Designing a minibinder against transcription elongation factor GreAB

Target, GreAB: MLKTKEQNQVILTKQDYEQLRYYIGSASFKEGEMTLSHELKRAKIVEKSELPADRVRLNSKIKVTDLETNATMEFTIVMPAHADMKQKKVSILTPMGTAFIGFAKNDEVQWKVPLGIKRFKITEVYNED

Starting binder: HKLSKEERIKRIRRLIKIYKKFYDENFKEYQKLKKKYKKEIKKFAKKNPNDKEAVKKFKIKLELKLAKFEQRKLYYLLLIAEEKAKLKKQ

The predicted pose of the binder on its target:
Amino acid sequence: MLKTKEQNQVILTKQDYEQLRYYIGSASFKEGEMTLSHELKRAKIVEKSELPADRVRLNSKIKVTDLETNATMEFTIVMPAHADMKQKKVSILTPMGTAFIGFAKNDEVQWKVPLGIKRFKITEVYNED
Amino acid sequence: HKLSKEERIKRIRRLIKIYKKFYDENFKEYQKLKKKYKKEIKKFAKKNPNDKEAVKKFKIKLELKLAKFEQRKLYYLLLIAEEKAKLKKQ
């Protein structure tokens, strides 16, 4: 039986961390309103040269697989200004974007949906540049 | 009566059609709101030229609302993918 939440380490490049932190600034939000700021607080920050190739970054394209049904989805995680629903570019502010940022291939993530909790595995990470 | 396989296929296809309709409706509302919020952010920034943090918070709150539509799109795509996976098992 897999335990995923406490076992997933968030690792971000310094560049991504600074971009996200600049975006948020000093704005404060109510508990649960802005989960991205909570993920940033627990992130380990490394130089790009030190980042494992399988880590999810800003502008990563990822493939995720639902562990119960084997249904797959692909999308790219982007800053809100670059969100594009036709090109499957989703904002980092979405629960899905926030849930995967800084995680690695083969990590498992839970997503709360109307009918319960879905469990996903990150099956591919495509990082260019 | 040999209903089960053919009726399962019809039900799967009907659900896919329903989820695609929800997907399209969600996208139309997203486009409308995105244009509206872009204007609201511009107006708020003009009214608050010396309070960059207030403008940031206002912008983020509206972008969080837009993100709800992006998340719903992903959910409908997941439901469609799940139904399509059932077709391969038929």
């Amino acid at each position: 039986m897999l335990k995923t939440k406490e076992q997933n380490q968030v690792i971000l490049t310094k560049q991504d961390y600074e971009q996200l932190r600049y975006y948020i600034g000093s704005a404060s939000f109510k508990e649960g309103e802005m989960t991205l700021s909570h993920e940033l607080k627990r992130a380990k920050i490394v130089e790009k040269s030190e980042l494992p190739a399988d880590r999810v970054r800003l502008n990563s394209k990822i493939k995720v697989t639902d562990l119960e049904t084997n249904a797959t989805m692909e999308f790219t995680i982007v800053m809100p200004a670059h969100a594009d629903m036709k090109q499957k570019k989703v904002s980092i502010l979405t629960p899905m974007g926030t849930a995967f940022i800084g995680f690695a291939k083969n990590d498992e993530v839970q997503w709360k949906v109307p009918l319960g909790i879905k469990r996903f595995k990150i099956t591919e990470v495509y990082n260019e540049d | 009566h040999k209903l089960s396989k053919e009726e399962r296929i019809k039900r799967i296809r009907r659900l896919i059609k329903i989820y695609k309709k929800f997907y399209d409706e969600n996208f139309k509302e997203y486009q409308k709101l995105k244009k509206k919020y872009k204007k609201e952010i511009k107006k708020f920034a003009k009214k608050n030229p010396n309070d960059k943090e207030a403008v940031k918070k206002f912008k983020i709150k509206l972008e969080l609302k837009l993100a709800k539509f992006e998340q719903r799109k992903l959910y409908y795509l997941l439901l469609i993918a799940e139904e399509k996976a059932k077709l391969k098992k038929q």

The structures and binding outcomes described here are all computed, with no affinity measurements behind them.

1. The binder receives methionine in place of Leu77 and valine in place of Ala85, both on its second helix. The pair is predicted to improve binding. Leu77 has no lasting contact, whereas methionine lies against target Lys88. Ala85 only grazes target Thr69, whereas valine rests on target Ala71. Either added contact could explain the gain, and this design becomes the incumbent, the base for further swaps.

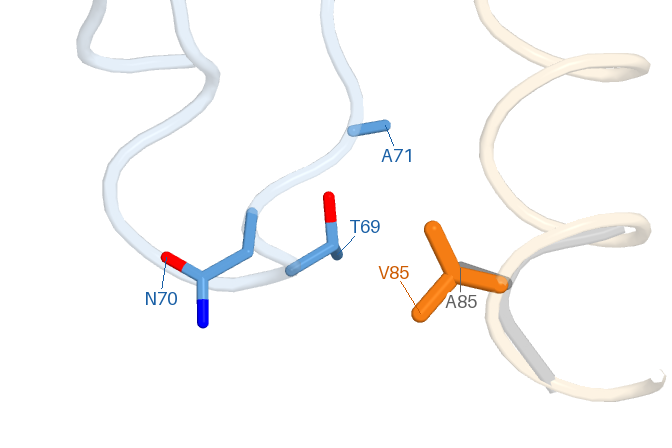
Valine (new, orange) in place of Ala85 (old, gray), beside target Thr69, Asn70 and Ala71 (blue). Only one of the repeated predictions is pictured each time, with dashes for its possible hydrogen bonds; some don't hold up in repeat predictions, and the text doesn't count them.

2. This round puts arginine in place of Lys34, arginine in place of Leu74 and phenylalanine in place of Leu78. It is predicted to impair binding severely, and no reliable pose emerges. In the incumbent, Leu74 sits against target Phe75, Val90 and Met96, and Leu78 against target Met73, Trp111, Lys118 and Phe120. A charge or a bulky ring plausibly fits this largely nonpolar surface poorly.

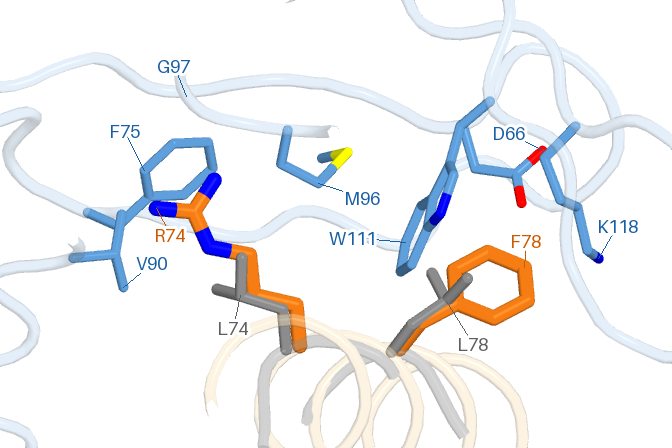
Arginine in place of Leu74 and phenylalanine in place of Leu78, overlaid on the earlier pose near target Phe75, Met96 and Trp111.

3. With methionine in place of Phe69 and arginine in place of Lys73, predicted binding is about the same. Binder position 69 hardly engages the target either way. Arginine still touches target Met85 but lacks lysine's hydrogen bond to its backbone. Other packing on Met85 is rearranged, while binder Leu74 and Met77 reach target Met73, so gains may offset losses. The incumbent stays.

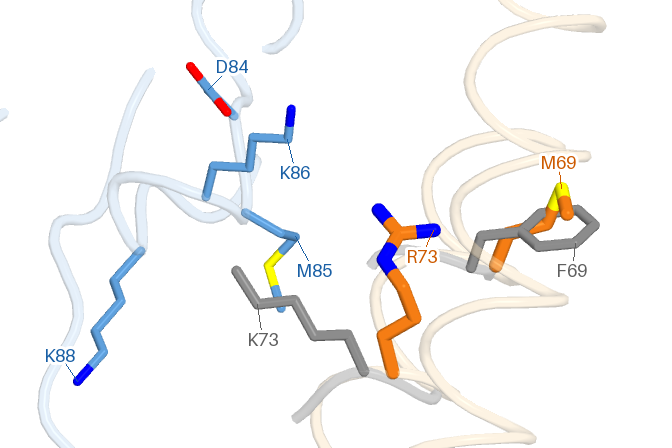
Methionine in place of Phe69 and arginine in place of Lys73, with target Asp84, Met85 and Lys86.

4. Phenylalanine in place of Tyr30, together with tryptophan in place of Ala81, is predicted to impair binding greatly. The variant cannot be placed with confidence. The incumbent's Tyr30 leans on target Met85, and its Ala81 just brushes target Ala71 and Thr72. Tryptophan may be too large for that gap, although the lost tyrosine hydroxyl could also matter.

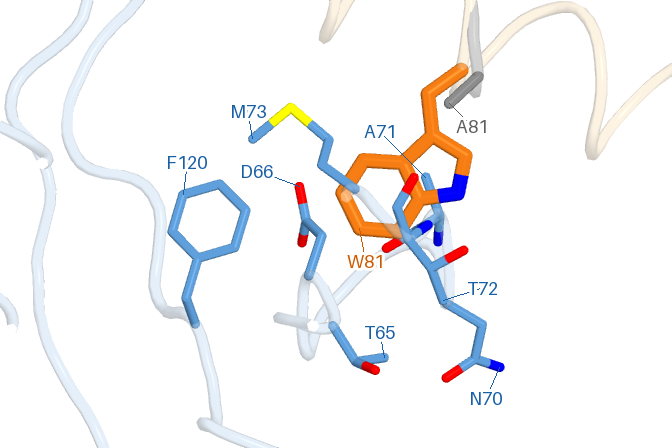
Tryptophan in place of Ala81, overlaid on the earlier pose near target Ala71, Thr72 and Met73.

5. Next come methionine in place of Glu63 and aspartate in place of Ala67. The combination is predicted to impair binding sharply, leaving no trustworthy pose. Binder Glu63 hydrogen-bonds to target Tyr23, and binder Ala67 nestles against target Leu93 and Thr94. Aspartate may force a charge into that close contact, where shedding its water would be costly.

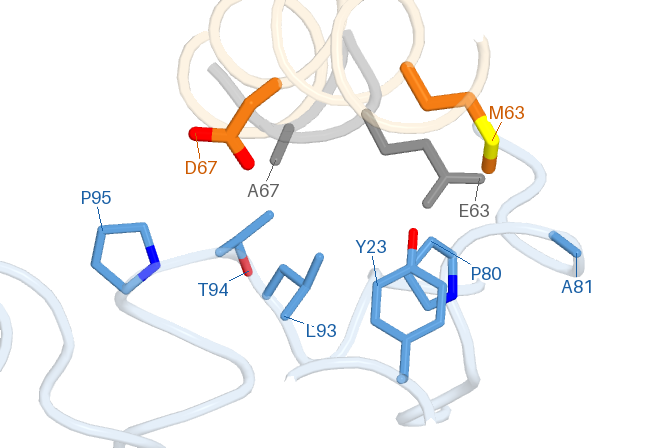
Methionine in place of Glu63 and aspartate in place of Ala67, with target Tyr23, Pro80, Leu93 and Thr94.

6. The swaps are leucine in place of Phe22, isoleucine in place of Phe27 and aspartate in place of Glu63. This set is predicted to improve binding. Binder position 22 has no steady contact, and isoleucine keeps target Met85 while losing Lys86. Aspartate, though shorter, preserves the hydrogen bond to target Tyr23 and the contact with Pro80. Binder Met77 also reaches target Met73, but these small shifts do not clearly explain the gain. All three swaps join the incumbent.

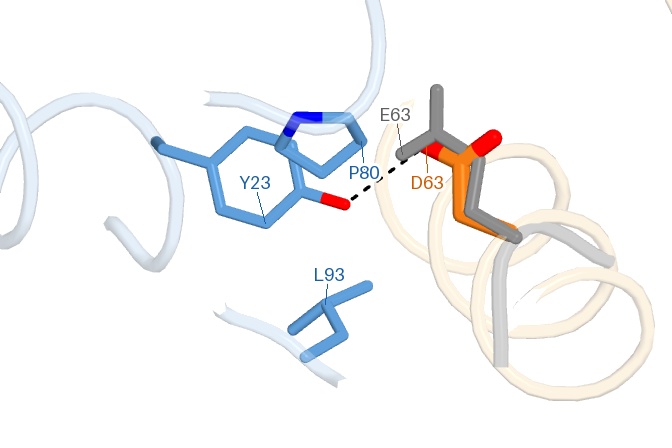
Aspartate in place of Glu63, with target Tyr23, Pro80 and Leu93.

7. Putting asparagine in place of Glu53 and methionine in place of Glu70 is predicted to impair binding. Asparagine gives up the hydrogen bond to target Ser26. Methionine spreads onto target Ala83, Asp84 and Val90 but loses glutamate's bond to the Ser91 backbone, and binder Met77 leaves target Lys88. Broader packing apparently does not repay these losses.

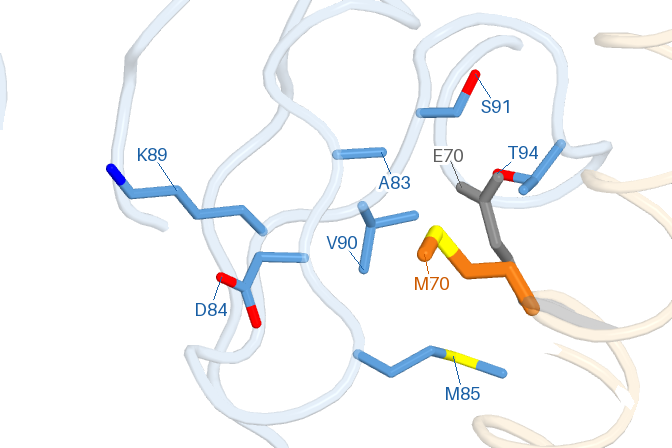
Methionine in place of Glu70, with target Met85, Val90, Ser91 and Thr94.

8. This round tries phenylalanine in place of Tyr30 and threonine in place of Asp63. It is predicted to impair binding heavily, with no dependable pose. Threonine might miss aspartate's hydrogen bond to target Tyr23, and its branched side chain is less suited to a helix. However, the swap at binder position 30 is shared with round 4, so it is also a suspect.

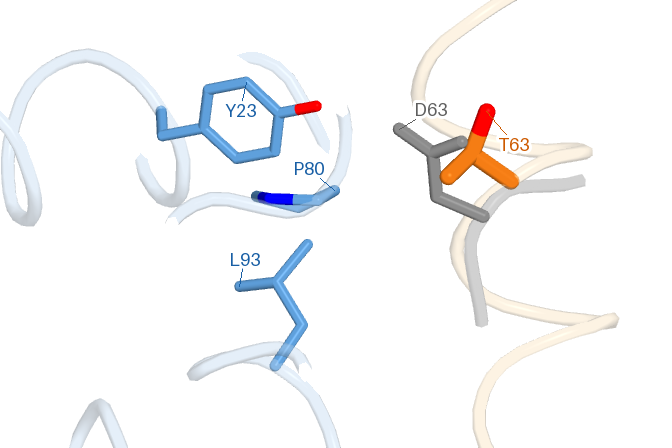
Threonine in place of Asp63, with target Tyr23, Pro80 and Leu93.

9. The binder takes glycine in place of Lys57, valine in place of Ile60 and isoleucine in place of Glu70. The trio is predicted to impair binding greatly. Glycine loses target Ala27, valine keeps target Tyr23 but not Phe29, and isoleucine cannot hydrogen-bond to the target's Ser91 backbone. The second helix thus loses contacts at separate points, and glycine may also make it less stable.

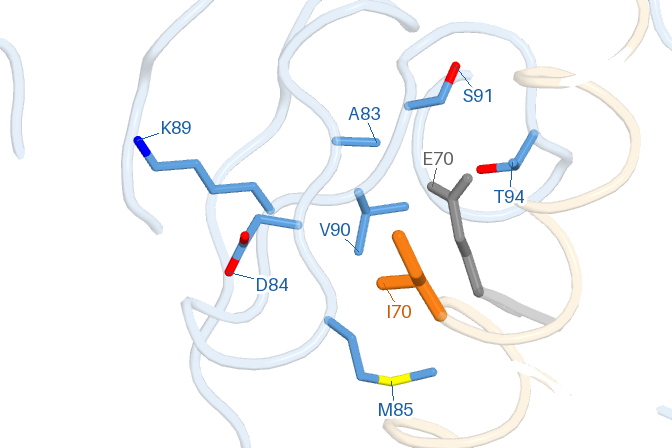
Isoleucine in place of Glu70, with target Ala83, Met85, Val90 and Ser91.

10. Threonine in place of Glu70, paired with phenylalanine in place of Tyr75, is predicted to impair binding severely. No convincing pose is found. Binder Tyr75 lies against target Trp111, Val113 and Pro114, which phenylalanine could in principle also do. Threonine is probably too short to reach the target's Ser91 backbone, making it the likelier cause, though neither swap is tested alone.

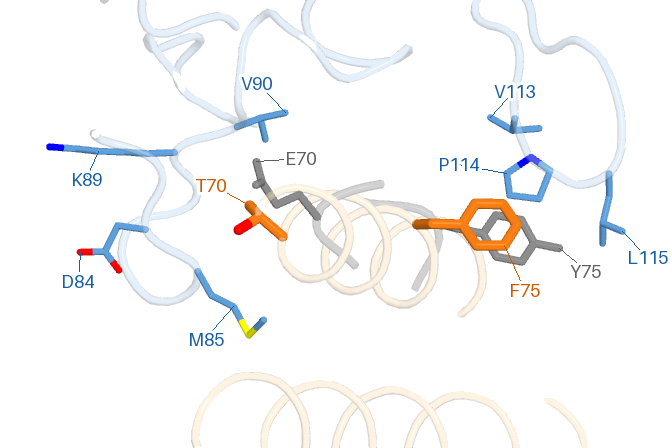
Threonine in place of Glu70 and phenylalanine in place of Tyr75, with target Met85, Val90, Val113 and Pro114.

11. Here the swaps are histidine in place of Glu70, phenylalanine in place of Gln71 and isoleucine in place of Leu74. Together they are predicted to impair binding sharply, and the pose is uncertain. The incumbent's Glu70 and Gln71 hydrogen-bond to the backbone of target Ser91 and Met96, respectively. Rings may disrupt those bonds, while isoleucine would reshape the neighboring nonpolar contact.

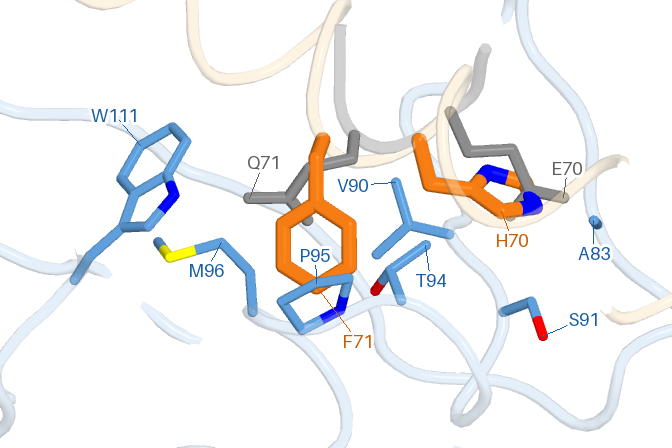
Histidine in place of Glu70 and phenylalanine in place of Gln71, overlaid on the earlier pose near target Ser91, Met96 and Trp111.

12. This round brings tryptophan in place of Lys34, tryptophan in place of Lys56 and tyrosine in place of Glu82. It is predicted to impair binding greatly and yields no reliable pose. Binder Lys56 hydrogen-bonds to the backbone of target Tyr22. Binder Glu82, although near the like-charged target Asp66, forms a salt bridge with target Lys118. The aromatic replacements may sacrifice these interactions while adding awkward bulk.

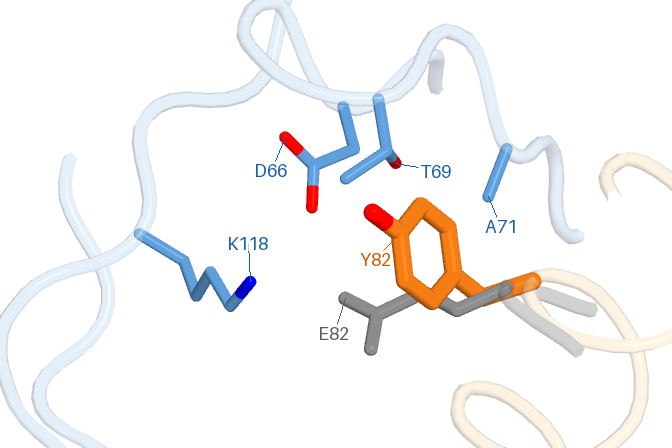
Tyrosine in place of Glu82, overlaid on the earlier pose near target Asp66, Thr69 and Lys118.

13. Valine in place of Leu64, tyrosine in place of Phe69 and histidine in place of Lys73 leave predicted binding essentially unchanged. Valine draws back from target Phe29 and Leu93, and tyrosine only skims target Met85. Histidine retains lysine's packing and backbone bond at Met85, and binder Glu70 adds a hydrogen bond to target Ser91, perhaps compensating for the looser packing. The swaps are not kept.

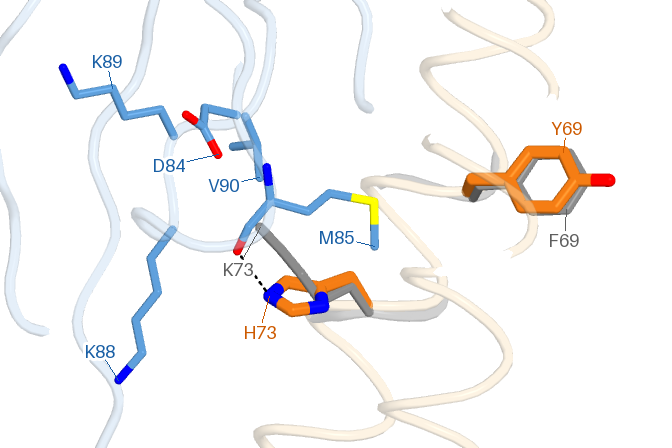
Tyrosine in place of Phe69 and histidine in place of Lys73, with target Asp84, Met85 and Lys88.

14. The binder receives glutamate in place of Gln31, arginine in place of Lys56 and methionine in place of Lys73. The combination is predicted to improve binding. Arginine keeps the bond to the target's Tyr22 backbone and adds packing against Ile24 and Gly25. Methionine rests on target Met85 without lysine's backbone bond, but the binder's own Tyr23 now supplies one. Glutamate sits near target Asp84, a potentially repulsive pairing. No swap can be credited alone, and all three pass into the incumbent.

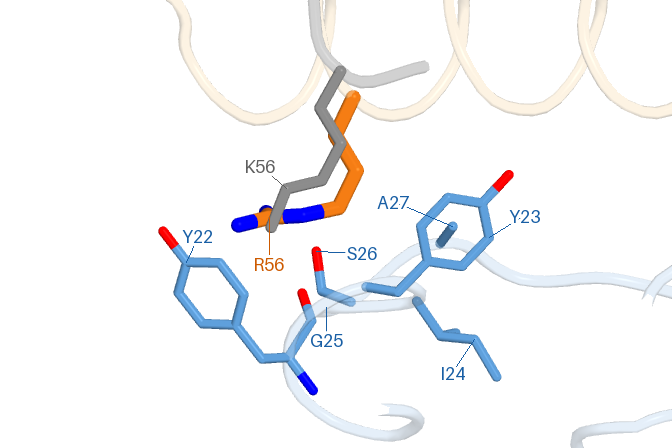
Arginine in place of Lys56, with target Tyr22, Ile24 and Gly25.

15. Next are leucine in place of Asp63, proline in place of Glu70 and isoleucine in place of Leu74. This set is predicted to impair binding severely. The hydrogen bonds to target Tyr23 and the Ser91 backbone vanish, and isoleucine trades target Val90 for Met73 and Trp111. Proline also lacks the backbone amide hydrogen that a helix relies on, so it may distort the main binding helix.

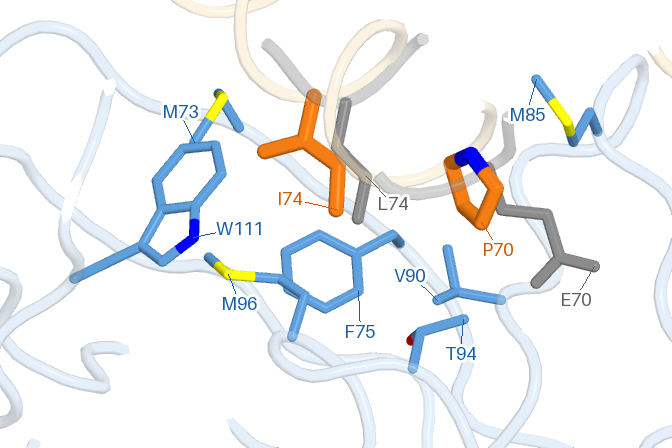
Proline in place of Glu70 and isoleucine in place of Leu74, with target Phe75, Met85, Val90 and Met96.

16. With aspartate in place of Lys34, lysine in place of Arg56 and serine in place of Asp63, predicted binding holds about level. Aspartate loses a bond to the target's Ala83 backbone, while lysine retains the one to target Tyr22. Serine touches target Pro80 without bonding to Tyr23, suggesting that this bond is dispensable, although a new bond from binder Glu70 to target Ser91 may compensate. The incumbent is retained.

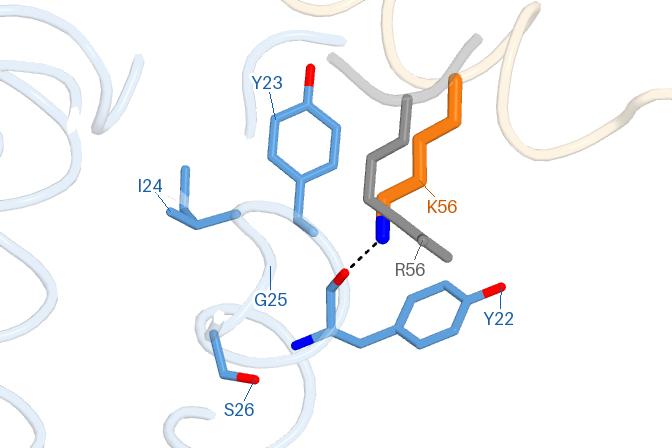
Lysine in place of Arg56, with target Tyr22, Ile24 and Gly25.

17. This round puts glutamate in place of Arg56, glutamate in place of Leu64 and leucine in place of Ala67. It is predicted to impair binding. Binder position 56 loses its contacts, plausibly because a carboxylate cannot donate a hydrogen bond to the target's Tyr22 backbone. Binder Glu64 keeps target Phe29 but loses Leu93, and binder Leu67 keeps target Leu93 but loses Thr94.

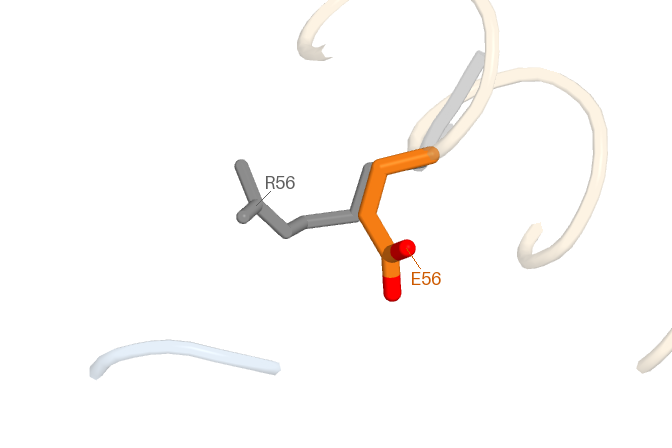
Glutamate in place of Arg56, with the old binder overlaid on the new pose and no target residue near enough to draw.

The best design carries the swaps of rounds 1, 6 and 14. Its interface is modelled with confidence, and it is predicted to bind far better than the starting binder.

Final binder: HKLSKEERIKRIRRLIKIYKKLYDENIKEYEKLKKKYKKEIKKFAKKNPNDKEAVRKFKIKLDLKLAKFEQRMLYYMLLIAEEKVKLKKQ

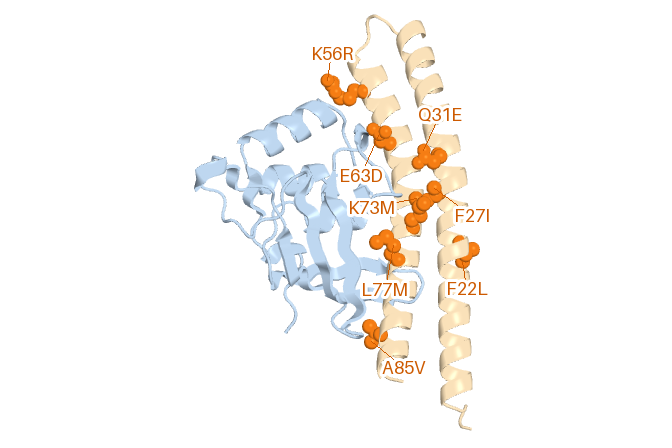
The final complex, with the target pale blue, the binder pale orange and side chains that differ from the start as orange spheres.

The predictions favor a long second helix that combines nonpolar packing with hydrogen bonds to the target's backbone. Because swaps always come in groups, the preference at each position is an inference. The best supported is binder Glu70, bonded to target Ser91: every variant replacing it fares worse. Nearby, binder Gln71 bonds to target Met96, while binder Leu74, Tyr75 and Leu78 cover the nonpolar patch around target Phe75, Met96 and Trp111. Binder Met77 and Val85 extend the packing, and binder Glu82 pairs with target Lys118.

Toward the other end of the helix, the favored binder has arginine or lysine at 56, nonpolar side chains at 60 and 64, an acidic residue or serine at 63, and a small alanine at 67. Positions 69 and 73 are more permissive. On the first helix, Tyr30 is worth keeping against target Met85, since both variants with phenylalanine there fare badly.

The changes to avoid, on this evidence, are charges at binder positions 64, 67 and 74, an acid at 56, large rings at 56, 71, 81 and 82, and glycine or proline within the binding helix.